User: The target is a TfoX N-terminal domain-containing protein.

Target sequence: MRKSLGSGSKGWRRAGDDDGDGDGEGALVNSFVDYVLDQLHRLGSVEAKAMFGGHGLYCGGVFFAIIAAGRLYFKTDAASRPDYEGREMAAFRPNPKQTLKTYYEVPVEVLEDDEELSAWAERALAAAES

Starting antibody Fv, numbered sequentially along each chain: VH: QVQLQESGPGLVKPSETLSLTCTVSGFIPTNAFLHWVRQAPGKGLEWLGVIIVDGLTEYNTPFTSRLTISVDTSKNQFSLKLSSVTAADTAVYYCARGTITYILHWGQGTLVTVSS VL: EIVLTQSPDFQSVTPKEKVTITCRASQSVGKYLHWYQQKPDQSPKLLIKHASTLASGIPSRFSGSGSGTDFTLTINSLEAEDAATYYCQQEVSRIYTFGQGTKLEIK

Here is the predicted structure of the unmutated complex.
């Protein structure tokens, strides 16, 4: 099962994600954080904590990803960043005045493919440890 | 080995801004979590806040209106500014480096006294 | 916010004895509980990470155990140099918190 970090985390859904994971109007809410953690199951023990106005993800103590406003961003380095840019993904902007130049949005087609997502996450972990 | 060293004035007047700089030996790794922690005389450790290299910060609740942490990787430095200080802000201030989970490398600490 | 409560606040201890310090969290922190040692007039030093993993260079007489809300730091054969204040710390919440500390002194 998911390794979410505690009851204090606030889940949210990805904007525009209406795939009907609930069983009716009273069960609409599946947090995007929970979805991402499920998709990352191949990495093993991925944890999330509320931080920086969203959620930070870490594995084995290595912080490698940010979830904000229903979008997932991975840490990049010079080797991995071109794969994001080649798919026209942008650097994370937590507010209008700030751009995190090493965090890039994960393409939806990667997010929805758990094998690809795991591979990209391992590169993010390597980038975070460099 | 990683070394951190705090620098700044040891005496600050009430209502003024306490300003400290931490210099990190070598370089600041991209995965570093850079903390400020303080300890009032005879008291326990109090976490103030953290900054990651990319510039995102998180502050302990009592300090959100008074505390600013910043980082300059080109100088291997990160800093603390605490505005509107009172005698209650008298403490040894530690800069520290760790991961998202634990703190590993601590500076030696610098005593800051808030007094007229 | 997660509050960490240590017991005891203070303990007078005898060399070679087994010493046990506890930390109780107000909410579950899983295994994400860390221990620090602070000797008089020194900076804190990481002792145990993730409840039970010794940090690099820490003697094997130190051990940690627990998960969820109840954690224990054990010194199996106390040395005189172990006289210090010990703190637990969690990072599961947005706010990193420390326990209030446990001071050990040699009898």
């Amino acid at each position: 099962m998911r390794k979410s970090l505690g009851s204090g985390s606030k889940g949210w859904r990805r904007a525009g994600d209406d795939d009907g994971d609930g069983d009716g109007e009273g069960a609409l809410v599946n947090s995007f954080v929970d979805y991402v953690l499920d998709q990352l199951h191949r990495l093993g023990s991925v944890e999330a904590k509320a931080m920086f106005g969203g959620h930070g993800l870490y594995c084995g103590g290595v912080f490698f990803a940010i979830i904000a406003a229903g979008r997932l961003y991975f840490k990049t380095d010079a080797a991995s960043r071109p794969d994001y840019e080649g798919r026209e993904m942008a650097a994370f902007r937590p507010n209008p005045k700030q751009t995190l130049k090493t965090y890039y949005e994960v393409p939806v087609e990667v997010l929805e493919d758990d094998e690809e997502l795991s591979a990209w996450a391992e590169r993010a972990l390597a980038a975070a440890e460099s | 080995q990683v070394q951190l060293q705090e620098s700044g004035p040891g005496l600050v007047k009430p209502s003024e801004t306490l300003s400290l700089t931490c210099t990190v030996s070598g370089f600041i790794p991209t995965n570093a979590f850079l903390h400020w922690v303080r300890q009032a005389p005879g008291k326990g450790l109090e976490w103030l806040g953290v900054i990651i290299v990319d510039g995102l910060t998180e502050y302990n609740t009592p300090f959100t209106s008074r505390l600013t942490i910043s980082v300059d990787t080109s100088k291997n430095q990160f800093s603390l500014k605490l505005s509107s200080v009172t005698a209650a802000d008298t403490a040894v201030y530690y800069c520290a480096r760790g991961t998202i989970t634990y703190i590993l490398h601590w500076g030696q600490g610098t005593l800051v006294t808030v007094s007229s | 916010e997660i509050v960490l409560t240590q017991s005891p606040d203070f303990q007078s201890v005898t060399p070679k004895e087994k010493v046990t310090i506890t930390c109780r969290a107000s909410q579950s922190v899983g295994k994400y509980l860390h221990w620090y040692q602070q000797k008089p007039d020194q900076s804190p030093k990481l002792l145990i990470k993730h409840a039970s993993t010794l940090a690099s260079g820490i003697p094997s007489r130190f051990s940690g155990s627990g998960s969820g809300t109840d954690f224990t730091l054990t010194i199996n054969s106390l040395e005189a140099e172990d006289a210090a204040t010990y703190y637990c710390q969690q990072e599961v919440s947005r706010i990193y918190t420390f326990g209030q500390g446990t001071k050990l002194e040699i009898k």

Expert: Nothing here is measured; all structures and effects on binding are a model's predictions.

User: The first design has two heavy-chain swaps. T30 hydrogen-bonds to target K75 and touches A128, while L56 rests against target F52, P94 and L100. Gain, loss or no change from T30A with L56V?

Expert: A large predicted loss, so the starting design remains the incumbent. The model cannot place the antibody reliably. Both side chains shrink, but neither swap can be blamed separately.

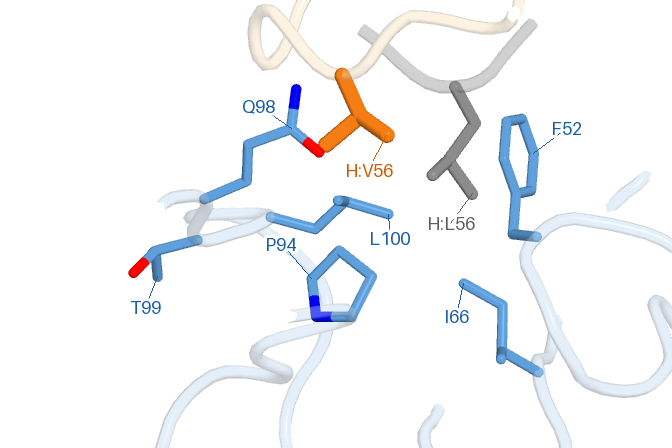
Heavy-chain L56V near target F52, P94 and L100, with the old side chain gray, the new one orange and target residues blue. Dashes in these pictures mark polar contacts in a single prediction; some don't hold up in repeat predictions, and the text doesn't count them.

User: Heavy-chain T101 contacts target Y58, and light-chain S93 grazes target K49. Is the T101A plus S93D variant a weaker or stronger partner?

Expert: Weaker, the model predicts. Heavy-chain A101 has no steady contact, and light-chain D93 still only grazes target K49. Other contacts rearrange, with heavy-chain I100 trading target F63 for W12. Losing the Y58 contact may matter, though either swap could be responsible.

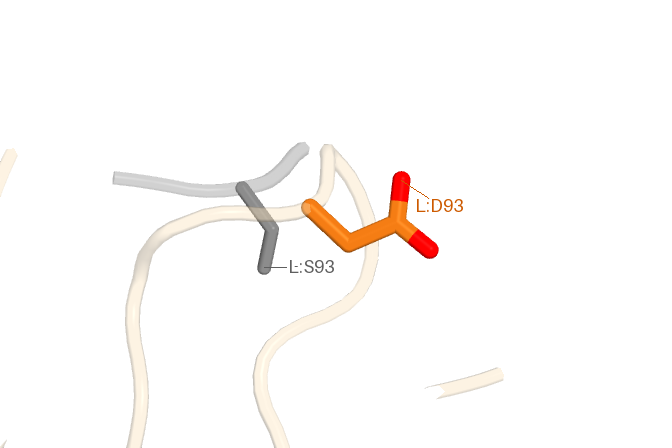
Light-chain S93D, with no target residue close enough to draw.

User: Heavy-chain E58 lies against target F52 and hydrogen-bonds to its backbone. Characterise the binding outcome of E58H.

Expert: Severely impaired binding is predicted, with no dependable arrangement of the complex. Histidine probably cannot reproduce glutamate's reach and hydrogen-bond geometry.

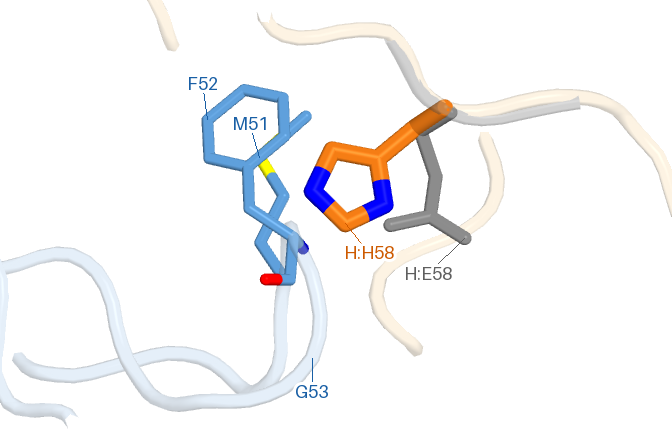
Heavy-chain E58H laid onto the incumbent's pose, beside target M51, F52 and G53.

User: Light-chain S93 only brushes target K49. Relative to the incumbent, would S93R be expected to raise or lower binding?

Expert: Lower it sharply, most likely. No convincing complex emerges. Serine's faint contact explains little, but a long, positive arginine may be crowded or repelled near that lysine.

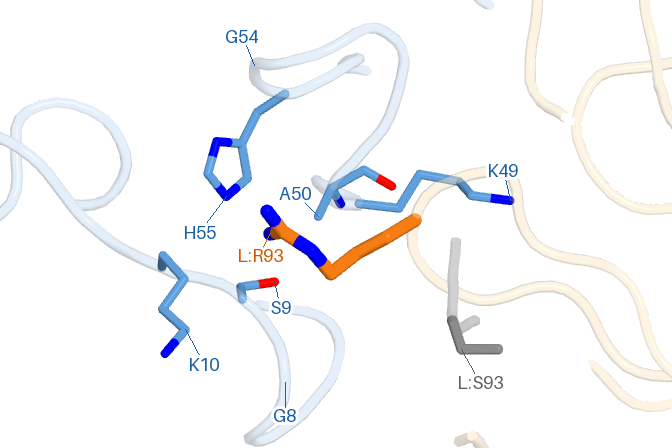
Light-chain S93R laid onto the incumbent's pose, near target K10, K49, A50 and H55.

User: Light-chain E91 hydrogen-bonds through its backbone to target K49. Gain, loss or no change from E91V?

Expert: A predicted loss. The antibody docks differently, leaving its V91 just within reach of target V108 and E109. Valine could make the same backbone bond, so perhaps the trouble is a wholly nonpolar side chain beside a charged lysine.

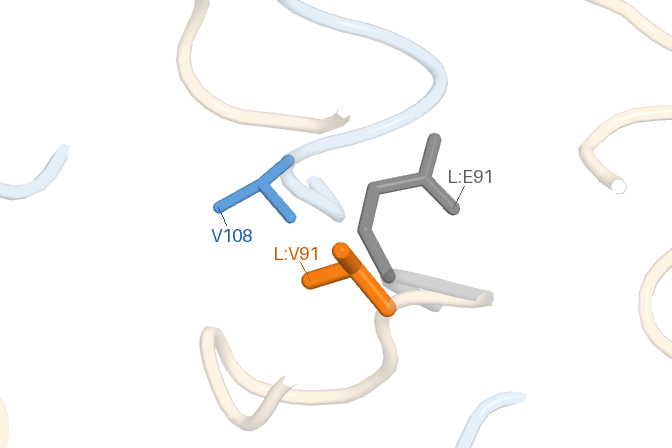
Light-chain E91V near target V108, with the old binder laid onto the new pose.

User: Heavy-chain F33 nestles against target M51 and F63. Is the F33L variant a weaker or stronger partner?

Expert: Much weaker, by prediction. The leucine finds no steady contact, and the antibody shifts. Heavy-chain T30 loses target K75 and A128, and heavy-chain I100 loses target F63. This hydrophobic patch seems to need the aromatic ring's broad face.

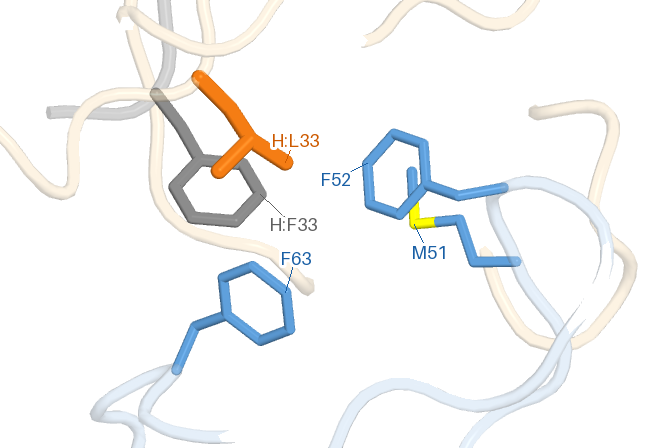
Heavy-chain F33L beside target M51, F52 and F63.

User: Back to heavy-chain E58, which bonds to the backbone of target F52. Would E58Y be expected to raise or lower binding relative to the incumbent?

Expert: Lower it greatly, most likely. As with histidine, the model finds no reliable pose, suggesting that a ring is a poor substitute for a flexible carboxylate here.

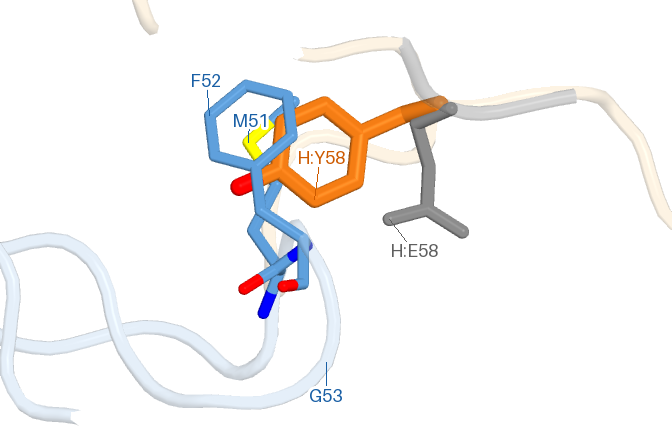
Heavy-chain E58Y laid onto the incumbent's pose, beside target M51, F52 and G53.

User: Heavy-chain I100 sits among target K49, M51, Y58 and F63. Characterise the binding outcome of I100S.

Expert: Impaired binding, in the model. Serine keeps only target Y58, and the antibody shifts. New contacts, including heavy-chain F33 with target F52, apparently cannot replace isoleucine's hydrophobic bulk.

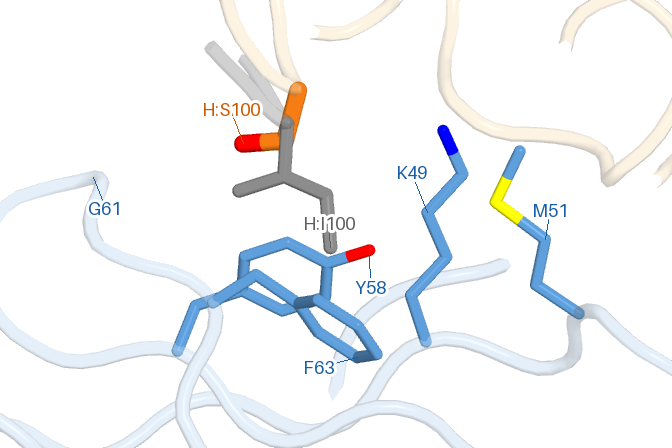
Heavy-chain I100S among target K49, M51, Y58 and F63.

User: Heavy-chain D54 forms a salt bridge with target K75, hydrogen-bonds to T102 and touches L100 and Y103. Gain, loss or no change from D54N?

Expert: A large computed loss, with the antibody's placement uncertain. Asparagine keeps roughly the shape but removes the charge, which points to the salt bridge as important.

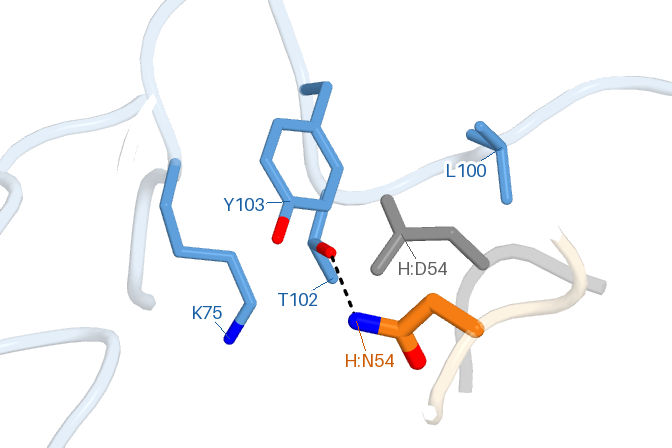
Heavy-chain D54N beside target K75, L100, T102 and Y103.

User: Suppose tryptophan replaces that same aspartate, the partner of target K75. Is heavy-chain D54W a weaker or stronger binder?

Expert: Far weaker, the model suggests, again without a trustworthy pose. The missing charge probably hurts here too, and the bulky ring may add crowding.

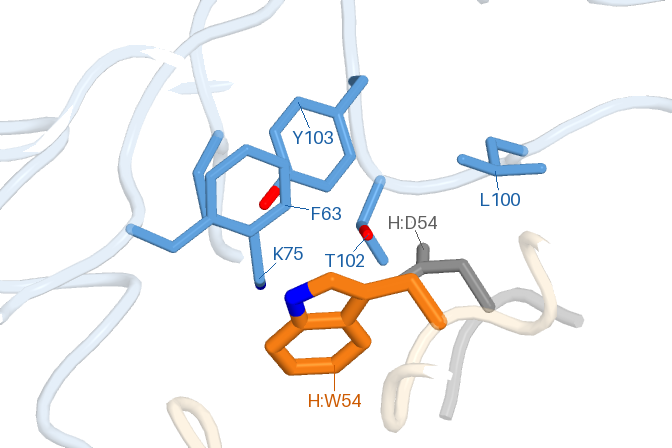
Heavy-chain D54W beside target F63, K75, T102 and Y103.

User: Heavy-chain T57 makes only glancing contact with target F52. Characterise the binding outcome of T57K.

Expert: Impaired binding is expected. The lysine likewise skims target F52, while heavy-chain T30 loses target K75 and A128, and heavy-chain F33 loses target M51. The effect looks indirect; local contacts do not explain it.

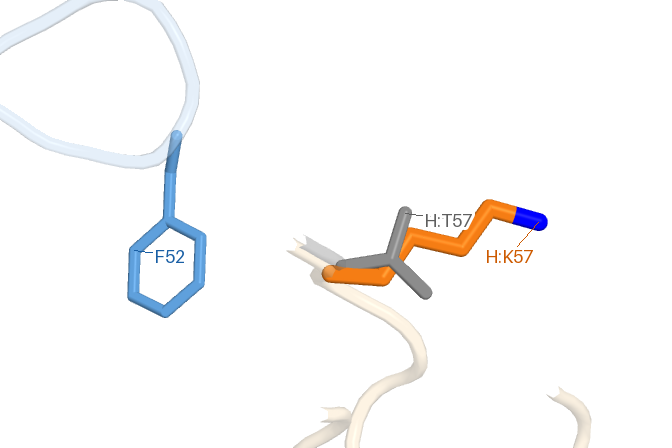
Heavy-chain T57K beside target F52.

User: Heavy-chain T30 bonds to target K75 and touches A128. Relative to the incumbent, would T30N be expected to raise or lower binding?

Expert: Raise it, most likely, and this design becomes the incumbent. Asparagine gives up target K75, keeps A128, and hydrogen-bonds to S130 and the backbone of A127. Heavy-chain N31 adds a backbone-to-backbone bond with target A128. The longer amide seems to suit the polar groups exposed at this helix end.

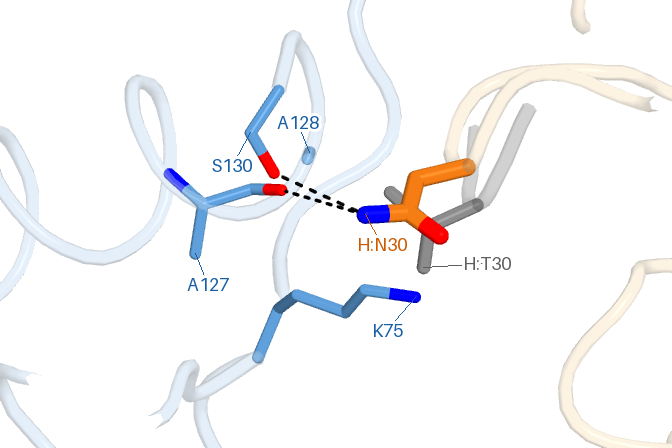
Heavy-chain T30N near target K75, A127, A128 and S130.

User: In this incumbent, heavy-chain L56 contacts target F52, I66, F92, P94 and L100. Gain, loss or no change from L56I?

Expert: A large predicted loss. Isoleucine retains target F52, P94 and L100 but misses I66 and F92, and heavy-chain I100 loses target G61. Branching nearer the backbone probably fills this pocket less well, which may also apply to the earlier valine.

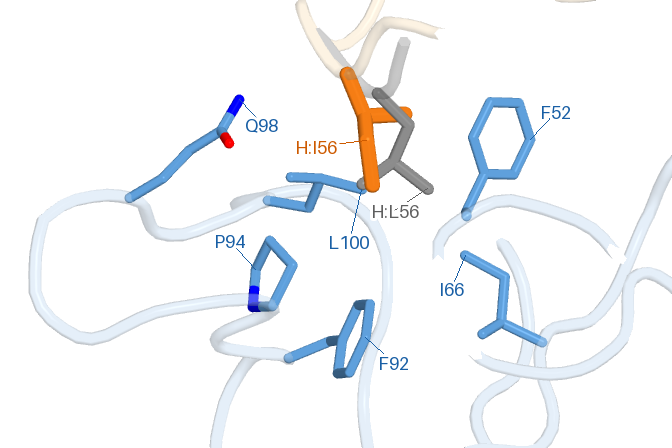
Heavy-chain L56I among target F52, I66, F92, P94 and L100.

User: Light-chain E91 now makes a backbone hydrogen bond and a salt bridge to target K49. Light-chain Y96 also bonds to that lysine and touches target M51. Is the E91T plus Y96Q variant a weaker or stronger partner?

Expert: Stronger, by prediction, so both swaps join heavy-chain T30N in the incumbent. The salt bridge goes, but light-chain T91 keeps the backbone bond. Light-chain Q96 merely grazes target K49, and light-chain Y32 gains a hydrogen bond to target Y58. Smaller side chains that remain polar, unlike valine, may let the surfaces settle together, though neither swap earns separate credit.

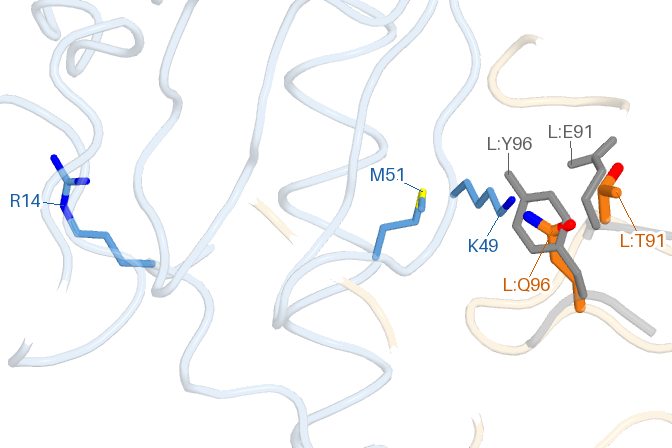
Light-chain E91T and Y96Q near target R14, K49 and M51.

User: The backbone of heavy-chain G55 hydrogen-bonds to target Q98. Characterise the binding outcome of G55T.

Expert: Heavily impaired binding is predicted, with no well-defined complex. The loop may need a backbone shape that glycine allows, or may lack room for a side chain.

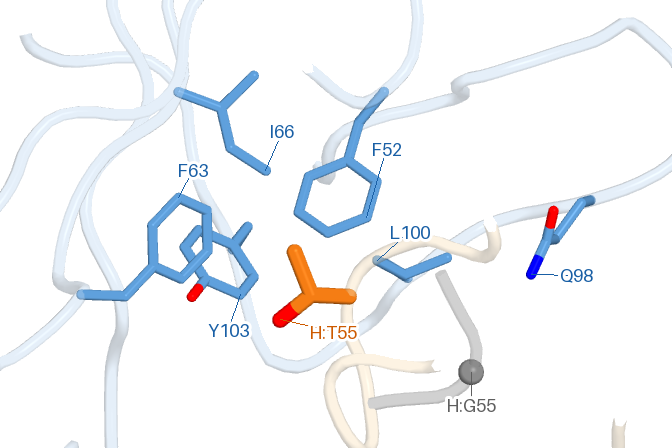
Heavy-chain G55T laid onto the incumbent's pose, near target F52, Q98, L100 and Y103.

User: Light-chain R94 leans on target M51. Would R94A be expected to raise or lower binding relative to the incumbent?

Expert: Raise it, most likely, and the swap is kept. Alanine still touches target M51 and adds a backbone-to-backbone bond with A50, although heavy-chain E58 loses its packing against target M51 and F52. Removing the long, positive side chain may let the backbones approach.

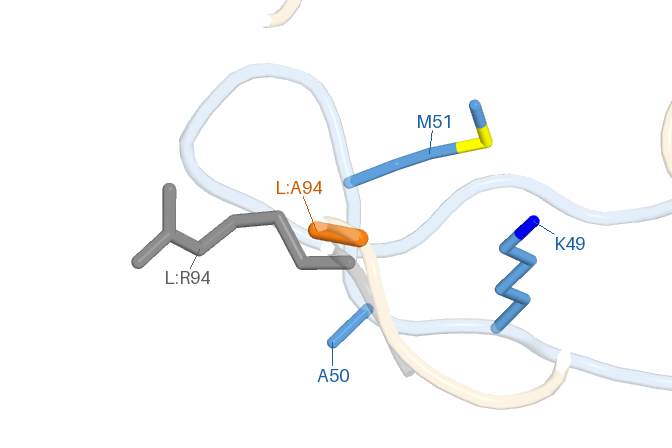
Light-chain R94A beside target K49, A50 and M51.

User: Which design ranks best overall?

Expert: The one carrying heavy-chain T30N and light-chain E91T, R94A and Y96Q. Its predicted binding is far better than the starting design's, and its interface is modelled with confidence.

Its sequence: VH: QVQLQESGPGLVKPSETLSLTCTVSGFIPNNAFLHWVRQAPGKGLEWLGVIIVDGLTEYNTPFTSRLTISVDTSKNQFSLKLSSVTAADTAVYYCARGTITYILHWGQGTLVTVSS VL: EIVLTQSPDFQSVTPKEKVTITCRASQSVGKYLHWYQQKPDQSPKLLIKHASTLASGIPSRFSGSGSGTDFTLTINSLEAEDAATYYCQQTVSAIQTFGQGTKLEIK

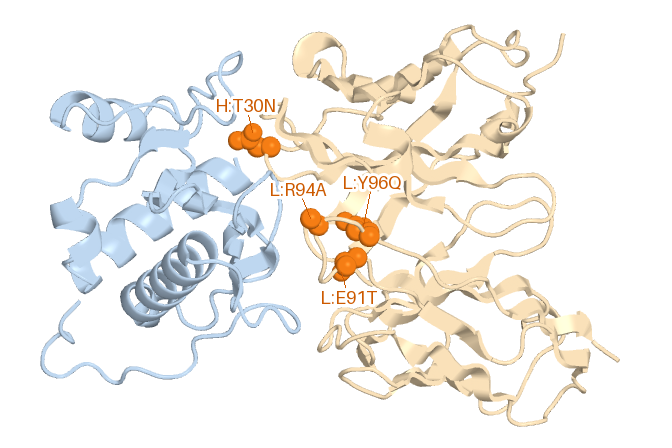
The whole final complex, with the target pale blue, the binder pale orange and side chains that differ from the start as orange spheres.

User: What does this target want from a binder?

Expert: The predictions favor a closely fitted hydrophobic core from the heavy chain: aromatic F33 against target M51, F52 and F63; I52 against target F52 and F63; L56, specifically leucine, against target F52, F92, P94 and L100; and bulky I100 across target K49, M51, Y58 and F63.

Around that core, they favor acidic heavy-chain D54 for target K75, heavy-chain E58 for the backbone of target F52, and an amide at heavy-chain 30 for the backbone of target A127. On the light chain, compact T91 and A94 make backbone bonds to target K49 and A50, while Y32 bonds to target E47 and Y58. The evidence for light-chain T91 comes only in combination with Q96.

They disfavor neutralising heavy-chain 54, putting threonine at 55, branching early at 56, placing rings at 58 or shrinking 33 and 100. Valine at light-chain 91 also fares poorly, as do positive side chains at heavy-chain 57 and light-chain 93, even though the original residues at those two positions hardly meet the target.